# Interface variants of a minibinder against an Enterobacteriaceae prophage protein

The target was a prophage protein from Enterobacteriaceae.

Target sequence: MHKIPFDVLVHSENALILAKEMDALLLKLIDVPESGDESDSMMFSAVRTLLTPVINELNTVMAIHENNNSPHTGE

Starting binder sequence: NTAEELRRLVRRVRRAIREAKRLLRQTDDPTRDIWLGLYDRLDVILDVLQEMADTIAEGGGSAAGLTPVVAEAIPDVTRLIARALRAAAEAQ

Computed backbone of the complex, before any changes:
């Protein structure tokens, strides 16, 4: 397994943090009653459904590289 | 303010992705395509989020403008997710 450049990991971590913030904001938009249109809520929910797997995969790939770079104790 | 927050997040994520993709294209690593695939998925999602933010900023316009953008994006993002998951399984 090869090592990804550190700067890529830094940029990827930033993207992950921001994607999590977007997910939280989408939940807020789904609950916005003033839109009055359930199609809007369904669209935000559909986007969130697409975003969640990307967040999960980013976490997984980041964890793989962290394990290769900095092994931790068994906790 | 929610629309503005969303636009701000979209810009920041695009910037981070752009820098990461630039560096990845210069890298010879078997996981490069996994990362690029993930970022391609985010780009599509960001396009949809940008359109949603624009609609909200205009005062909660009809979802008609959002539906075509989201509907068009769903198959592409699903395909990219499947490719990324398959590539990740092979790398492990």
């Amino acid at each position: 397994m090869h090592k990804i450049p550190f700067d890529v990991l830094v940029h990827s971590e930033n993207a992950l943090i921001l994607a999590k913030e977007m997910d939280a904001l989408l939940l807020k938009l789904i609950d916005v009653p003033e839109s009055g249109d359930e199609s809007d809520s369904m669209m935000f929910s559909a986007v969130r459904t697409l975003l969640t797997p990307v967040i999960n995969e980013l976490n997984t790939v980041m964890a793989i590289h962290e394990n290769n770079n900095s092994p931790h104790t068994g906790e | 303010n929610t629309a503005e927050e969303l636009r701000r997040l979209v810009r920041r994520v695009r910037r981070a992705i752009r820098e990461a993709k630039r560096l990845l294209r210069q890298t010879d690593d078997p996981t490069r395509d996994i990362w690029l695939g993930l970022y391609d998925r985010l780009d599509v999602i960001l396009d949809v989020l940008q359109e949603m933010a624009d609609t909200i900023a205009e005062g909660g316009g009809s979802a008609a403008g959002l539906t075509p953008v989201v509907a068009e994006a769903i198959p592409d993002v699903t395909r990219l997710i499947a490719r990324a998951l398959r590539a990740a399984a092979e790398a492990q």

All structures and changes in binding described here were predicted computationally, and none was observed in an experiment.

## Helix 1 and contacts on the neighbouring helices

The first mutant carried Val13Leu in binder helix 1, where valine had rested against target Leu18 and Met22. It came out far ahead of the starting design in the prediction and became the baseline. Leucine kept target Leu18 and exchanged Met22 for Ala15 and Ala19, suggesting that the longer side chain filled space left by these small alanines.

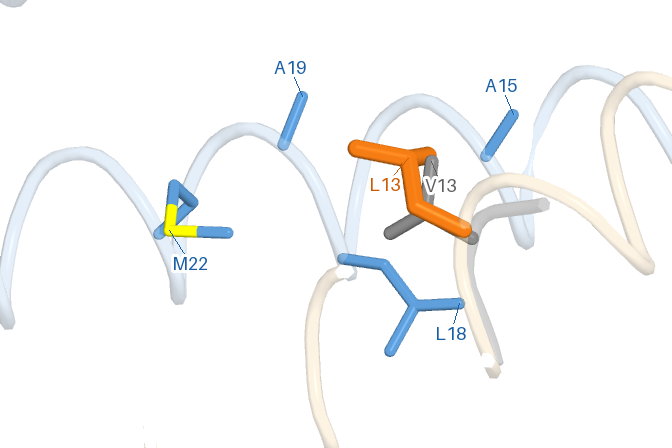
Val13Leu is shown with the old side chain in gray, the new one in orange, and target Ala15, Leu18, Ala19 and Met22 in blue. Dashes in these pictures mark polar contacts in a single prediction; a bond that most other predictions lack is treated as absent in the text.

Leu23Asp/Arg41Val altered a helix 1 leucine lying against target Asp7 and Val8, and a helix 2 arginine touching target Val54. Predicted binding was essentially unchanged, and the baseline stood. The aspartate retained target Val8 and hydrogen-bonded to His11, while the valine only grazed Val54. The polar bond may have offset the lost packing.

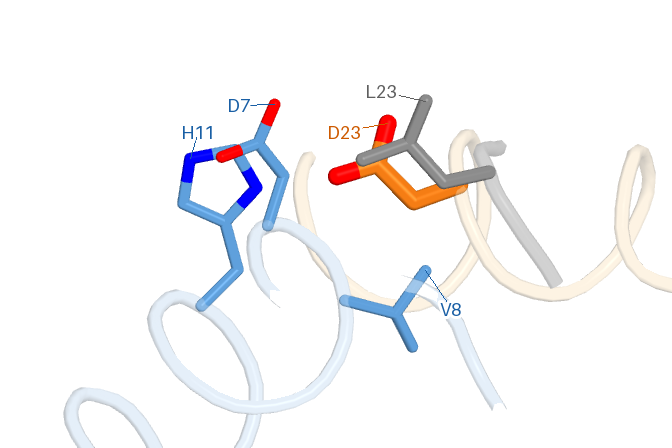
Leu23Asp is shown beside target Asp7, Val8 and His11.

In binder helix 3, Thr67Trp replaced a threonine that had only brushed target Ser39 and Met43. The replacement was predicted to be tolerated but was not adopted. Tryptophan lay against target Met42 and Met43, yet other contacts were both gained and lost, so the added bulk apparently brought no net benefit.

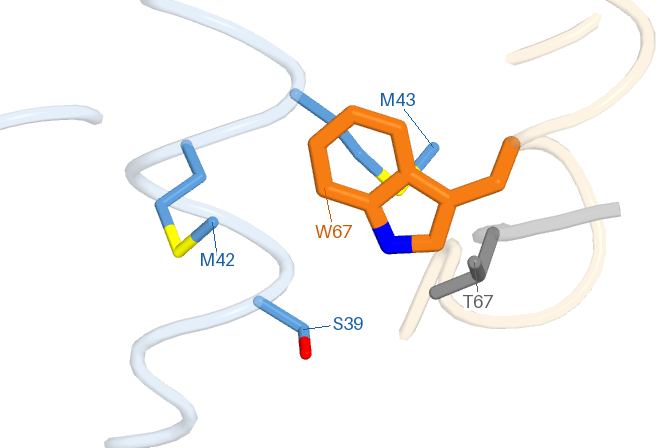
Thr67Trp is shown with target Ser39, Met42 and Met43.

Glu5Val changed a helix 1 glutamate that leaned on target Leu25. This mutant came out level in the prediction and was set aside. Valine touched the same leucine, which suggested that the contact did not depend on charge.

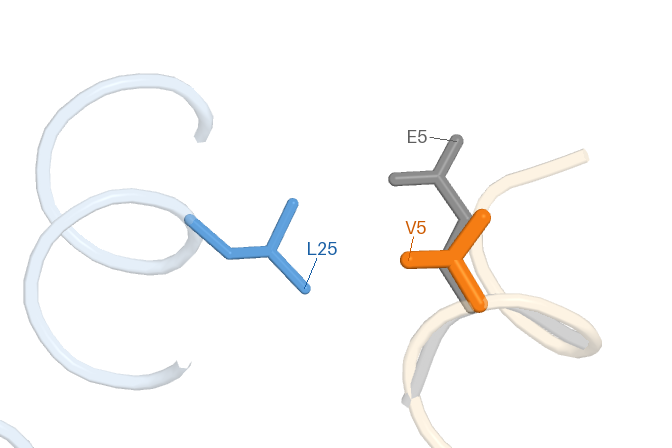
Glu5Val is shown next to target Leu25.

Further along that helix, Leu24Val shortened a side chain in contact with target Val8. Predicted binding stayed about the same, and leucine was retained. Valine still reached target Val8, so a smaller hydrophobic residue seemed sufficient.

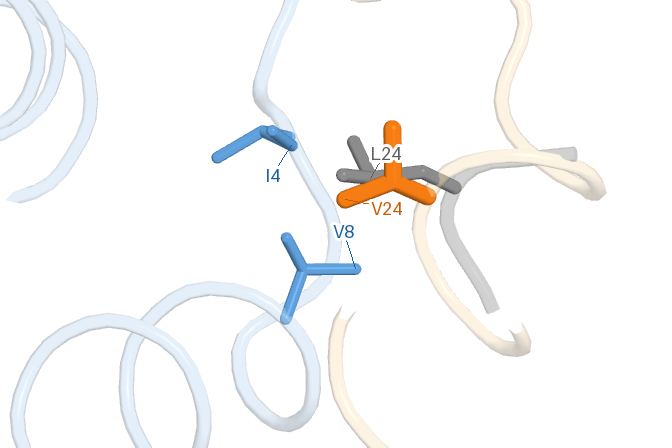
Leu24Val is shown near target Ile4 and Val8.

## Helix 2 and its flanks

Ile34Trp/Ile74Arg/Leu85Arg combined one replacement in helix 2 with two in helix 3. Binder Ile34 had scarcely reached target Val61, and the other two residues had no persistent partner on the target. Predicted binding was improved, and all three replacements entered the baseline. The tryptophan covered target Thr60, Val61 and Ile64 and hydrogen-bonded to Glu57. Binder Arg85 met target Leu50, whereas Arg74 only skimmed target Ser39 and Met43. The indole, a broad ring with a hydrogen-bond donor, offered a plausible explanation, although its contribution was not isolated.

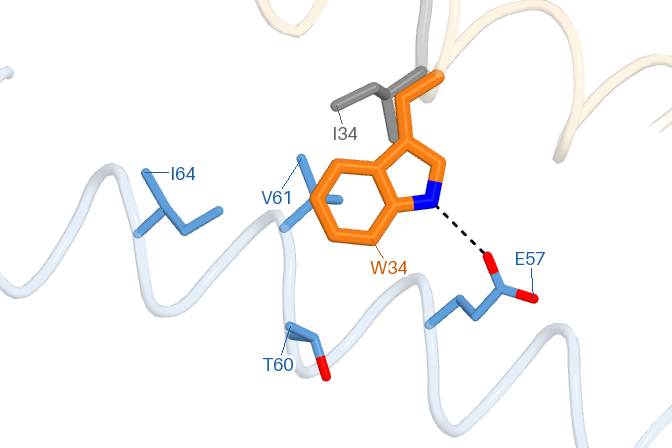
Ile34Trp is shown with target Glu57, Thr60, Val61 and Ile64.

Leu38Glu/Arg74Leu replaced a helix 2 leucine seated against target Val54, Glu57 and Leu58, along with the arginine near target Ser39 and Met43. The pair was predicted to be neutral and was not carried forward. The glutamate still touched target Glu57 and Leu58, bringing two negative charges close together, and the new leucine made no lasting contact. Any repulsion was presumably small or offset elsewhere.

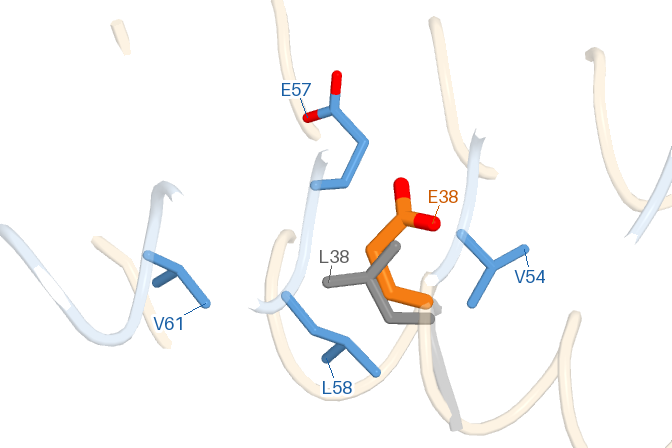
Leu38Glu is shown among target Val54, Glu57, Leu58 and Val61.

On helix 1, Glu19Met exchanged a glutamate that rested on target His11. With predicted binding unchanged, the baseline was kept. Methionine met the same histidine, implying that either a charged or a nonpolar flexible chain could serve there.

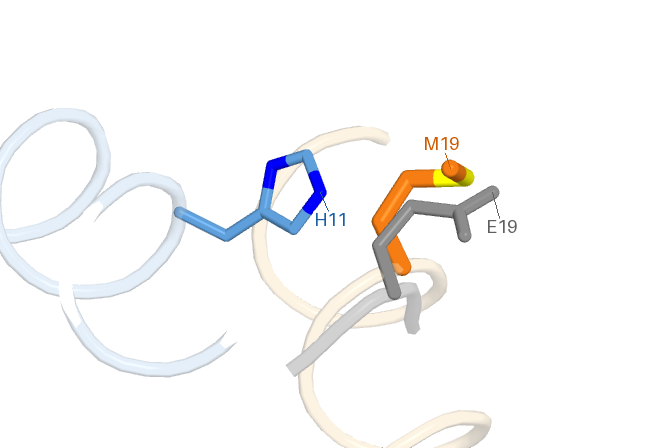
Glu19Met is shown beside target His11.

## The loop before helix 3 and the face of helix 2

Arg41Ala/Ala63Leu removed a helix 2 arginine that touched target Val54 and formed a salt bridge with Glu57, and enlarged a loop alanine that lacked a stable contact in the baseline. The mutant came out ahead in the prediction, and both replacements were kept. Binder Leu63 settled against target Asp40, Met43 and Phe44, with a backbone hydrogen bond to Asp40, while Ala41 hardly reached target Val54. Hydrophobic anchoring of the loop probably outweighed any cost of losing the salt bridge, though the two effects were not separated here.

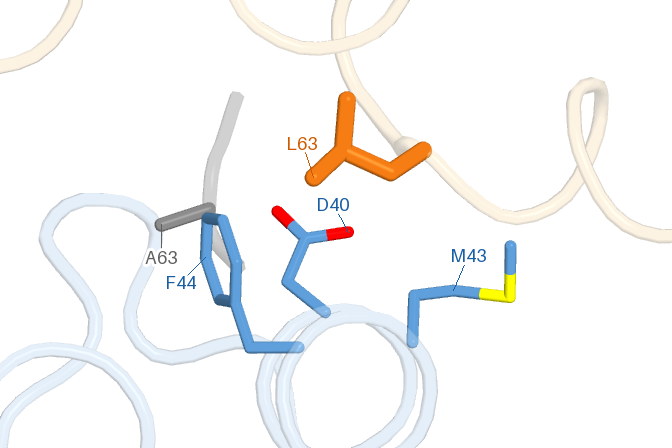
Ala63Leu is shown with target Asp40, Met43 and Phe44, with the old binder laid onto the new pose.

Leu63Glu changed only that loop leucine, the partner of target Asp40, Met43 and Phe44. The replacement was predicted to be damaging, so leucine stayed. Glutamate touched target Ser39 alone, and the backbone hydrogen bond disappeared. A carboxylate was likely a poor match for a nonpolar patch bordered by an aspartate, and this single replacement showed that position 63 mattered in its own right.

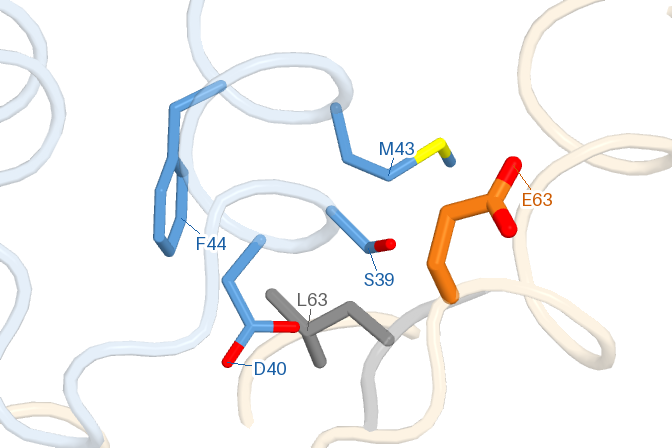
Leu63Glu is shown near target Ser39, Asp40, Met43 and Phe44.

Trp34Ile/Trp35Ile/Ala64Ser altered both helix 2 tryptophans and a helix 3 alanine in marginal contact with target Ser39, Asp40 and Met43. Binder Trp34 had engaged target Glu57, Thr60, Val61 and Ile64, while Trp35 had spanned target Ile4, Ser12, Leu58, Val61, Met62 and His65, hydrogen-bonding to the last. Predicted binding was reduced, and the mutant was dropped. Both isoleucines reached only target Val61, the one at position 34 faintly, and the serine remained as peripheral as the alanine. Loss of aromatic surface and hydrogen bonds was the likely cause, but it could not be assigned to one ring.

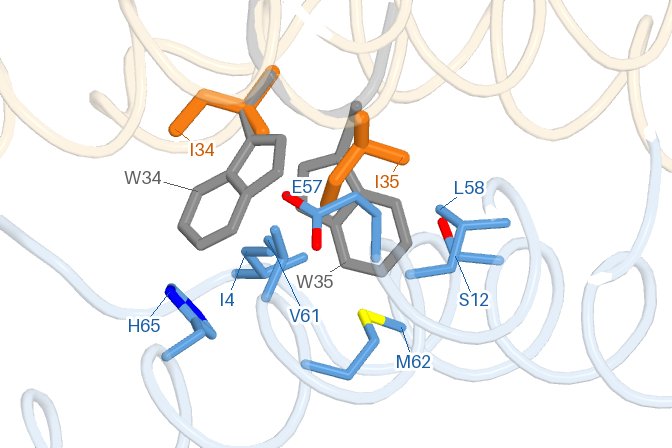
Trp34Ile/Trp35Ile is shown with target Ile4, Ser12, Glu57, Leu58, Val61, Met62 and His65.

Trp35Met/Ala73Met/Arg74Glu replaced the second tryptophan, with its broad footprint around target Val61, and two helix 3 residues. Of these, the alanine had grazed target Leu50, and the arginine had touched Leu50 and hydrogen-bonded to Thr49. The mutant drew level in the prediction and left the baseline in place. Binder Met35 kept only target Val61, Met73 lay against target Val47 and Leu50, and Glu74 retained target Leu50 without the hydrogen bond. Either the new helix 3 packing compensated, or Trp35 mattered less than its footprint implied.

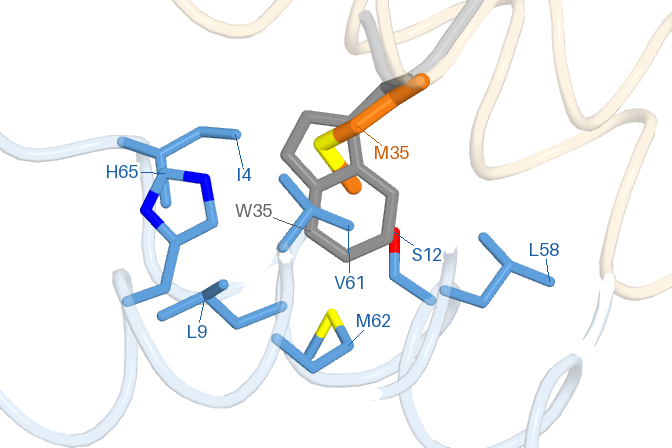
Trp35Met is shown with target Ile4, Leu9, Ser12, Leu58, Val61, Met62 and His65.

Trp34Pro/Leu63Ala changed the tryptophan over target Thr60, Val61 and Ile64 and the loop leucine beside target Asp40, Met43 and Phe44. It came out behind in the prediction and was not retained. Proline touched only target Val61, losing the hydrogen bond to Glu57, while alanine preserved the backbone bond to target Asp40 but no longer reached Phe44. Reduced packing at either site could have been responsible, and proline may also have disturbed helix 2.

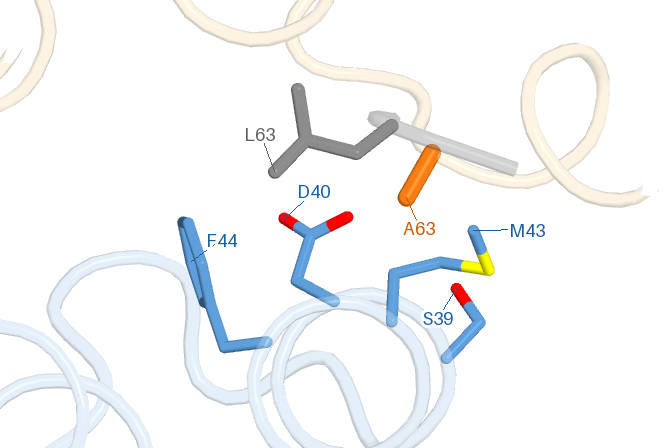
Leu63Ala is shown beside target Ser39, Asp40, Met43 and Phe44.

## The centre and ends of helix 1

Leu9Phe/Ala16Ile/Ile45Met involved three nonpolar binder residues. In helix 1, Leu9 had contacted target Glu21, Met22 and Leu25, and Ala16 had faced target Ala15; in helix 2, Ile45 had rested on target Leu50 and Leu51. Predicted binding was greatly reduced, and none of the replacements was kept. The phenylalanine added target Leu18, the isoleucine added target His11 and Asn14, and the methionine kept its predecessor's partners, while binder Leu13 lost target Ala19. The contacts alone did not explain so large a decline. Bulkier side chains may have crowded a closely fitted helix, but no single replacement could be blamed.

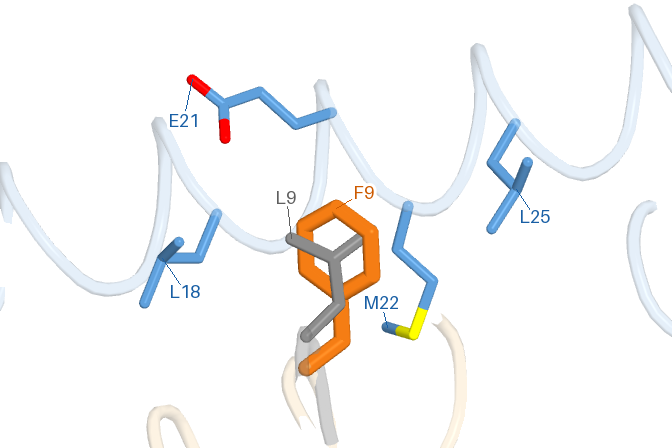
Leu9Phe is shown among target Leu18, Glu21, Met22 and Leu25.

Leu6Val/Leu24Phe altered leucines near opposite ends of helix 1, which had touched target Leu25 and Val8, respectively. The combination was predicted to be tolerated and did not displace the baseline. Valine made only glancing contact with target Met22, Leu25 and Leu29, whereas phenylalanine met target Val8 and Ser12. Both sites may have been permissive, or a loss at one may have balanced a gain at the other.

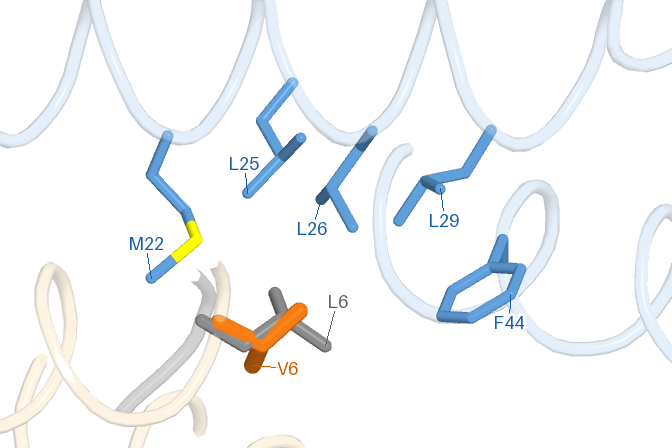
Leu6Val is shown with target Met22, Leu25, Leu26, Leu29 and Phe44.

Leu23Lys/Asp28Asn replaced the helix 1 leucine against target Asp7 and Val8, and a loop aspartate that brushed target His2. Predicted binding was about unchanged, so the baseline remained. Lysine formed a salt bridge with target Asp7 and touched Val8 and His11, while asparagine found no regular partner. The salt bridge perhaps did little more than repay the cost of taking its charges out of water.

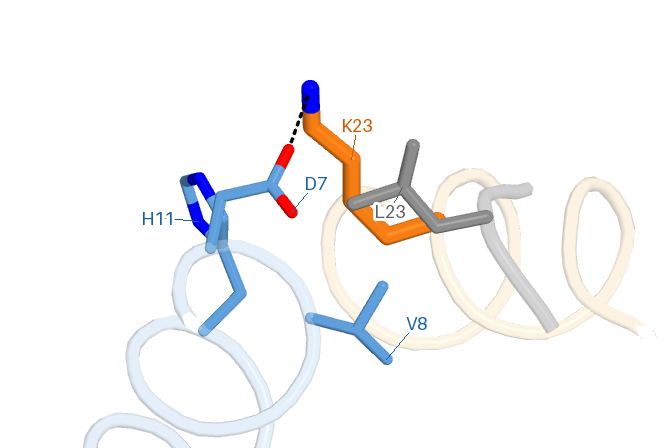
Leu23Lys is shown beside target Asp7, Val8 and His11.

## The interface as a whole

The best design carried Val13Leu/Ile34Trp/Arg41Ala/Ala63Leu/Ile74Arg/Leu85Arg. It came out far ahead of the starting design in the prediction, and its interface was modelled with confidence.

Final binder sequence: NTAEELRRLVRRLRRAIREAKRLLRQTDDPTRDWWLGLYDALDVILDVLQEMADTIAEGGGSLAGLTPVVAEARPDVTRLIARARRAAAEAQ

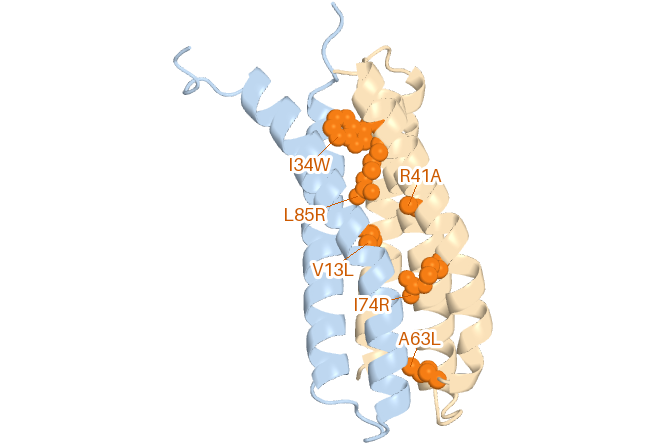
The whole final complex is shown with the target in pale blue, the binder in pale orange, and side chains that differ from the start as orange spheres.

The predictions favored a largely hydrophobic binder face with three main anchors. Single replacements supported leucine at position 13, against target Ala15, Leu18 and Ala19, and leucine at position 63, against target Met43 and Phe44. Tryptophan at position 34, covering target Thr60, Val61 and Ile64 and bonding to Glu57, was supported only by combined replacements, although both mutants that removed it fell behind. Binder Trp35 extended that patch, but methionine was tolerated there alongside changes in helix 3.

Binder positions 5, 19, 23, 24 and 67 accepted other side chains without predicted gain, and neither added contacts nor salt bridges reliably signalled improvement. The predictions disfavored an acidic residue at position 63, the loss of both helix 2 tryptophans and, most strongly, added bulk at positions 9 and 16 combined with methionine at 45. Overall, they favored nonpolar side chains sized to the space that the target offered.